Mutating a minibinder against a sulfhydryl oxidase

The binder covered a mostly helical surface of a sulfhydryl oxidase, where two tryptophans and a methionine offered hydrophobic footholds among acidic side chains and exposed backbone groups. All structures here were modeled, so every effect on binding is a prediction, not a measurement.

Target sequence: MHSGCPLNRRELGRASWAFLHTMAAFYPEEATPEKQKEMEEFMWTFASVYPCGYCGDTTWQEMMRHPPQVKTRSEFTQWMCELHNEVNDRLGKEQFDCSKVEERWRTGPPDGSCK

Starting binder, 75 residues: MRRKMTDAELIRYFRPVRTPRELIRAILEWLEEEADPDDPAVRRLIAEAREELAEGAQHLSPEFSQAFLEVVERQ

The binder's first helix lay over target D57 and W60, its second met target W44, and its fourth reached target M64, R65 and P67. Each round mutated the baseline, the best binder so far, and was compared with it.

Round 1 tried F14M, which came out behind in the prediction. Binder F14, in the first helix, had rested against target W60, and the variant could not be placed reliably on the target. A flexible methionine may have been a poor substitute for a flat aromatic ring beside tryptophan.

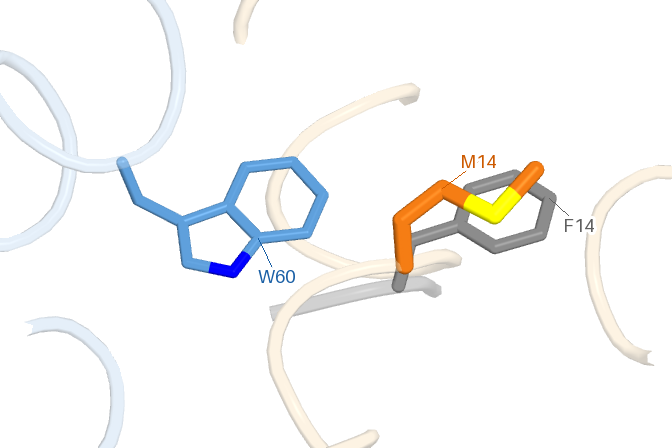
F14M beside target W60, with the old side chain gray, the new one orange and target residues blue. These views use one predicted model apiece and draw its polar contacts as dashes; a bond that most other predictions lack is treated as absent in the text.

In round 2, R15L fell behind in the prediction. Binder R15, also in the first helix, had formed a salt bridge with target D57 and hydrogen bonds to the backbone of target A47 and Y50. Leucine can supply neither, which plausibly explains why the modeled docking became uncertain.

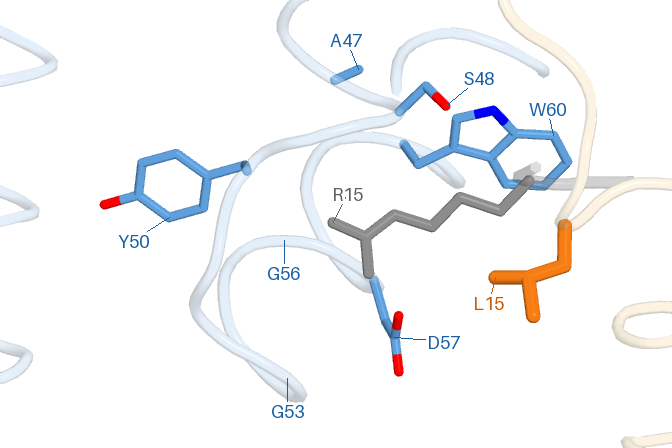
R15L laid onto the earlier pose, near target A47, S48, Y50, D57 and W60.

Round 3 paired the loop mutations R18G and Q58R and came out far ahead in the prediction. Binder G18 only grazed the target, giving up R18's backbone hydrogen bond to target T45, while binder R58 leaned on target K37 as the glutamine had. The contacts did not explain the gain, and neither mutation was tested alone. Both entered the baseline.

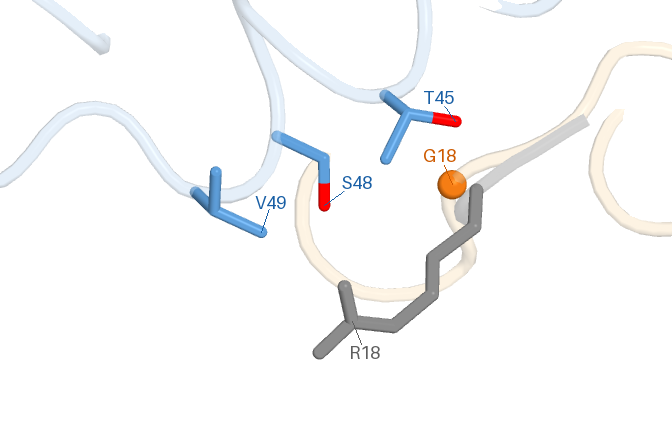
R18G near target T45, S48 and V49.

I11H and R15H, combined in round 4, landed far behind in the prediction. No dependable binding arrangement emerged. In the first helix, binder I11 had packed against target D57 and W60, and histidine made that position more polar. At binder position 15, the shorter, usually neutral histidine probably could not replace arginine's bonds. Either mutation might have been responsible.

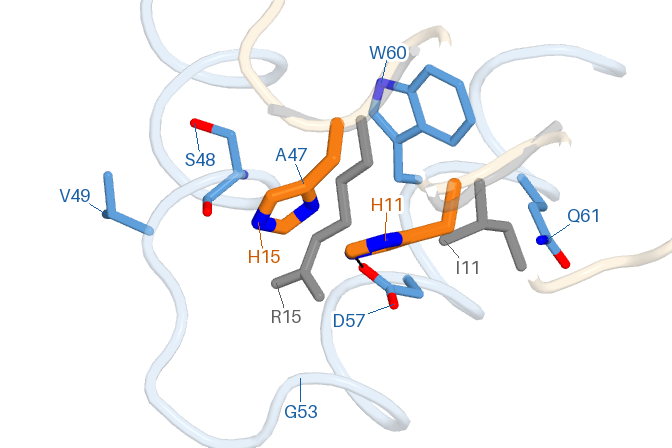
I11H and R15H near target S48, D57, W60 and Q61.

Round 5 introduced T19H and L60I, both in loops, and the prediction put the pair ahead. Binder T19 had hardly reached target T45, whereas H19 packed against target E41 and hydrogen-bonded to it. Binder I60 preserved the leucine's contact with target W44 and backbone hydrogen bond to target E40. Binder R58 also gained salt bridges to target E34 and E41, although it sat near the like-charged target K37. Better pairing with this acidic patch may have helped, and both mutations were kept.

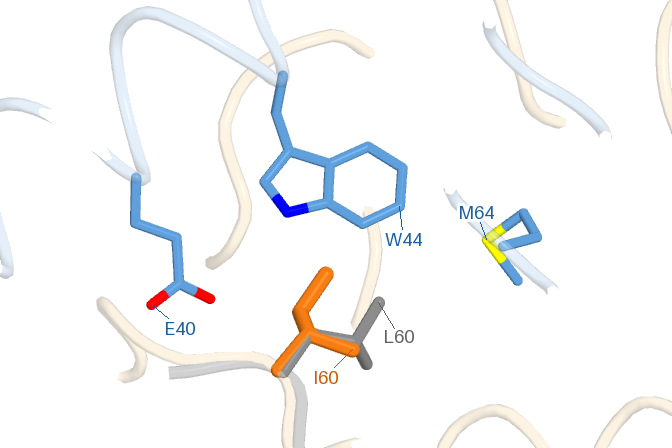
L60I beside target E40, W44 and M64.

With D7T, round 6 came out behind in the prediction. Binder D7, in the first helix, had hydrogen-bonded to target Q61, which threonine merely brushed. Threonine can form hydrogen bonds too, but its hydroxyl may have lacked the reach. The salt bridge from binder R58 to target E34 also disappeared.

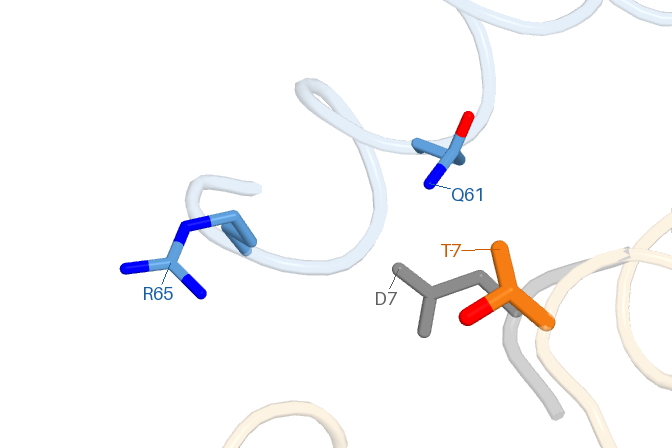
D7T near target Q61 and R65.

Round 7 combined I27V and L69F, finishing far behind in the prediction. In the second helix, binder V27 lost the isoleucine's faint contact with target M64. In the fourth, binder F69 packed on target M64 and R65 as leucine had. Some contacts appeared elsewhere, but binder I11 left target W60 and binder R58 lost its salt bridges. The bulkier ring or the smaller valine may have shifted how the helices sat.

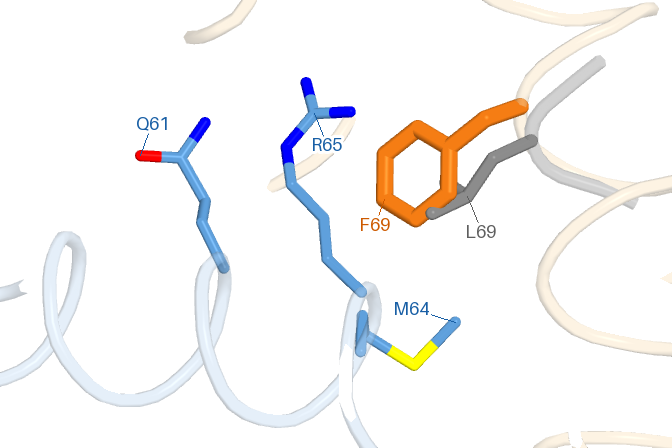
L69F near target Q61, M64 and R65.

Round 8 repeated R15L on the updated baseline, and the prediction placed it far behind. Binder R15 had still held target D57 and the backbone of target A47 and Y50, and leucine again left the docking unresolved. The mutations adopted since round 2 apparently could not compensate for losing those bonds.

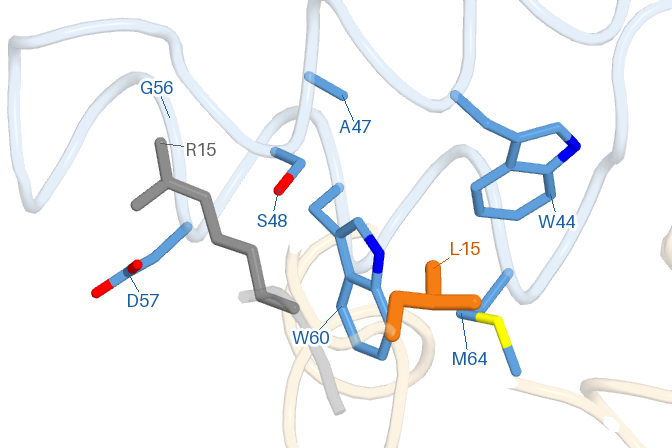
R15L laid onto the earlier pose, near target A47, S48, D57 and W60.

P20S and S65T together left round 9 far behind in the prediction. Binder P20, in the second helix, had packed on target E41 and W44, while binder S65, in the fourth, had hydrogen-bonded to the backbone of target M64. Serine removed proline's rigid, nonpolar ring, and threonine's extra methyl may have crowded the hydrogen bond. Without a trustworthy model of the complex, these remained possibilities.

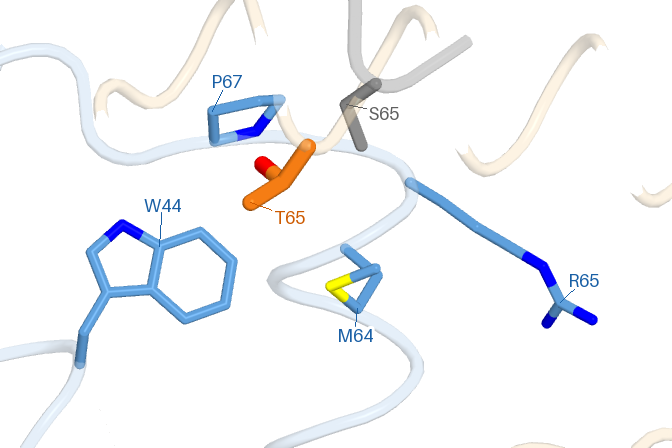
S65T near target W44, M64, R65 and P67.

Round 10 tested G18Q and P62Q, which came out far behind in the prediction. Binder G18 had skimmed target W44, T45 and S48, and binder P62, in the fourth helix, had nestled against target P67. The variant had no convincing placement. Glutamine could have altered the loop's shape at one site or spoiled the contact between proline rings at the other.

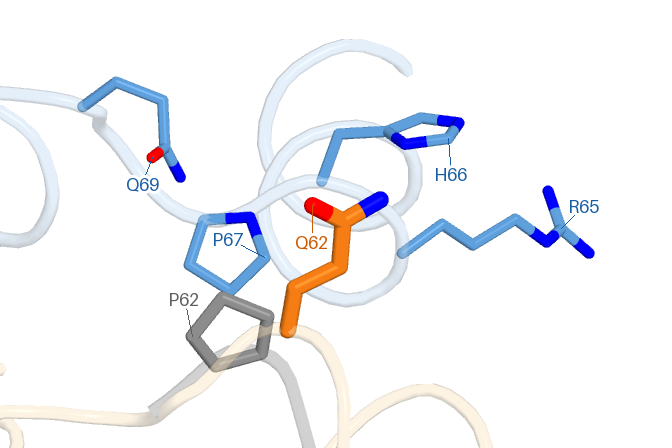
P62Q near target R65, H66, P67 and Q69.

In round 11, H19E with P20I trailed far behind in the prediction. How this variant docked was unclear. Binder H19 had hydrogen-bonded to target E41, so a glutamate there would be expected to repel its former partner. Isoleucine kept binder position 20 hydrophobic for target W44, but lacked proline's backbone constraint.

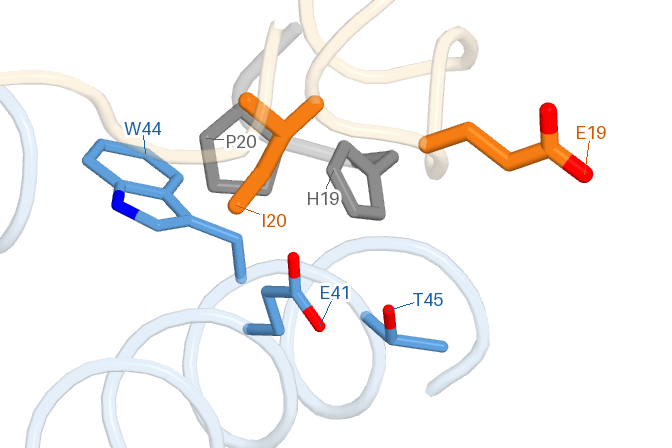
H19E and P20I near target E41, W44 and T45.

Round 12 made the loop mutation A57G, which came out ahead in the prediction. Neither residue touched the target consistently, but the neighboring binder R58 no longer sat close to target K37. Glycine's backbone freedom may have let the loop ease that repulsion. A57G joined the baseline.

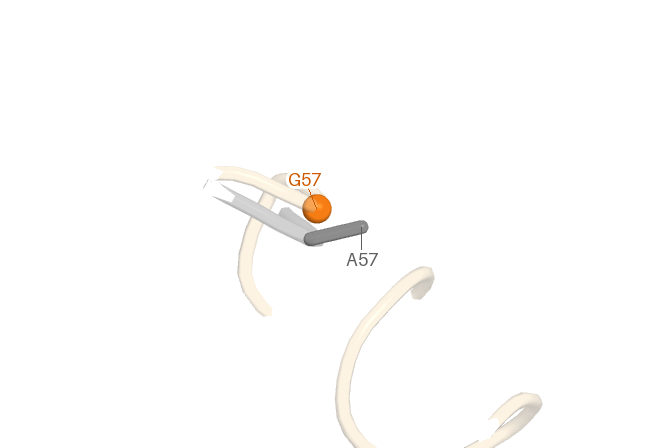
A57G, with no target residue close enough to be drawn.

L69V put round 13 far behind in the prediction. Binder L69 had lain against target M64 and R65, and the valine variant found no reliable position on the target. Valine is shorter and less suited to helices, so it may have weakened both the contact and the helix. Phenylalanine had also fared poorly here, though alongside another mutation.

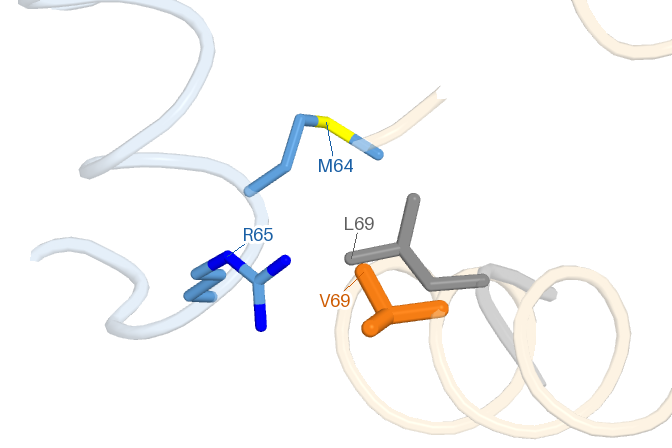
L69V beside target M64 and R65.

Round 14 brought G18V and H19K, and the prediction left them far behind. Binder V18 packed on target T45, but binder K19 only grazed that residue and abandoned the histidine's hydrogen bond to target E41. Binder P16 also lost its backbone hydrogen bond to target S48, suggesting a rearranged loop. A positive charge near a glutamate did not guarantee a salt bridge.

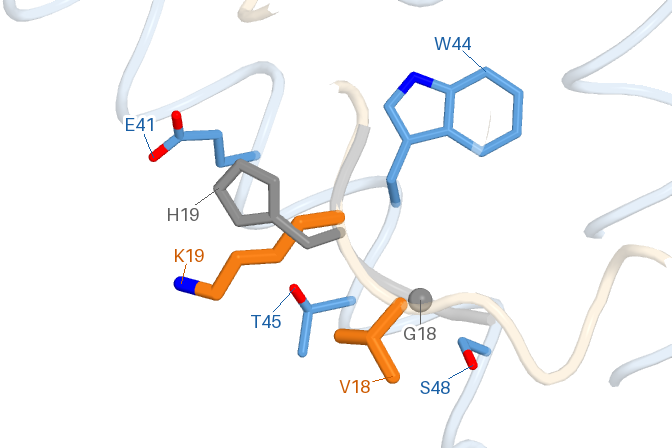
G18V and H19K near target E41, W44, T45 and S48.

S65A, in round 15, came out far behind in the prediction. Binder A65 packed on target M64 and P67, but had no hydroxyl to bond with the backbone of target M64. Binder Q66 lost its hydrogen bond to the backbone of target R65, binder P62 left target P67, and binder H19 lost its bond to target E41. Despite some new contacts, the result suggested that serine had helped seat the fourth helix.

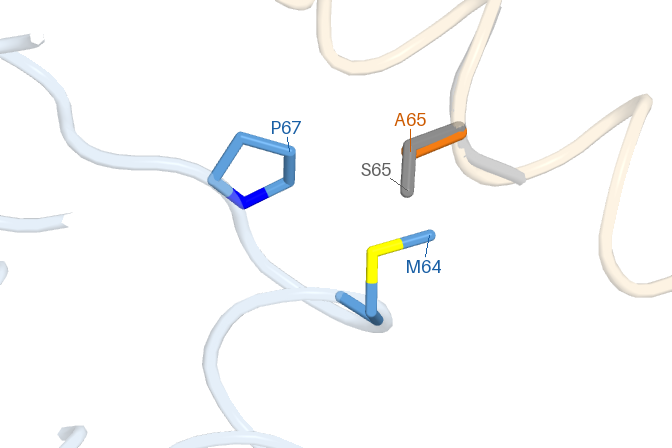
S65A beside target M64 and P67.

Round 16 joined L10I with S61I and ended behind in the prediction. Binder I10, in the first helix, still packed on target W60, and binder I61, in a loop, stayed at the fringe of target P67. However, binder I60 lost its backbone hydrogen bond to target E40, binder L69 left target R65, and binder R58 again approached target K37. Either isoleucine could have disturbed the fit indirectly.

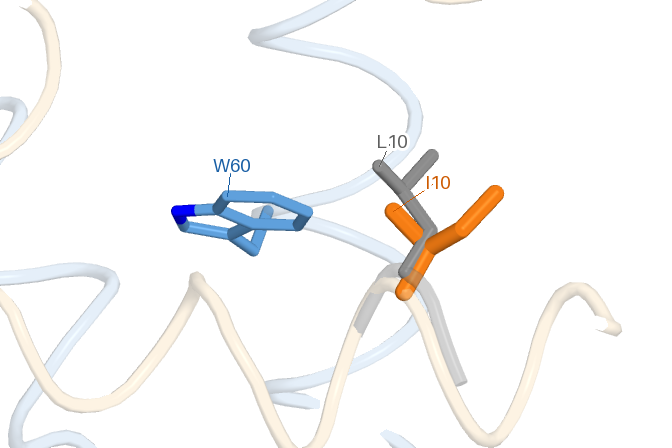
L10I beside target W60.

The best design overall was the round 12 baseline, carrying R18G, T19H, A57G, Q58R and L60I. It came out far ahead of the starting binder in the prediction, with a confidently modeled interface.

Final binder: MRRKMTDAELIRYFRPVGHPRELIRAILEWLEEEADPDDPAVRRLIAEAREELAEGGRHISPEFSQAFLEVVERQ

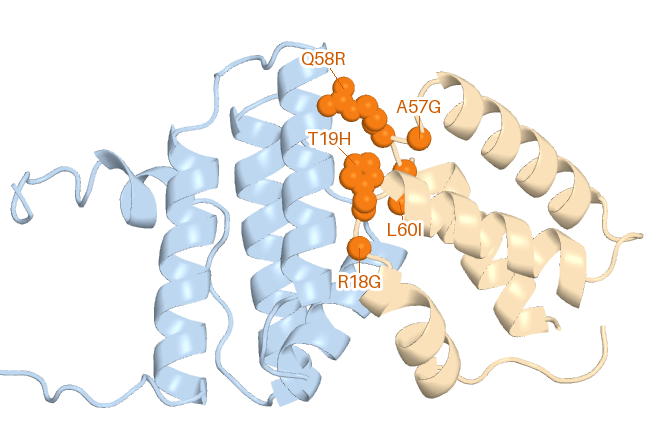
The final complex, with the target pale blue, the binder pale orange and side chains that differ from the start as orange spheres.

For this target, the predictions favored a hydrophobic center held by well-placed polar groups. Binder L10, I11, F14 and L23 covered target W60, with an aromatic ring preferred at position 14. Binder P20, L23 and I60 met target W44, and binder F68 and L69 covered target M64. The clearest polar preferences on the binder were arginine at 15 for target D57 and nearby backbone, serine at 65 for the backbone of target M64, and aspartate at 7 for target Q61. Binder H19, R58 and H59 suited the target's acidic patch of E34, E40 and E41, and the loops did well with glycine at binder positions 18 and 57, though only the latter was tested alone.

The predictions argued against stripping the polar groups from binder R15 or S65, or shortening binder L69. Less certainly, because the mutations came in pairs, they also discouraged replacing binder P20 or P62 and putting a charged residue in place of binder H19.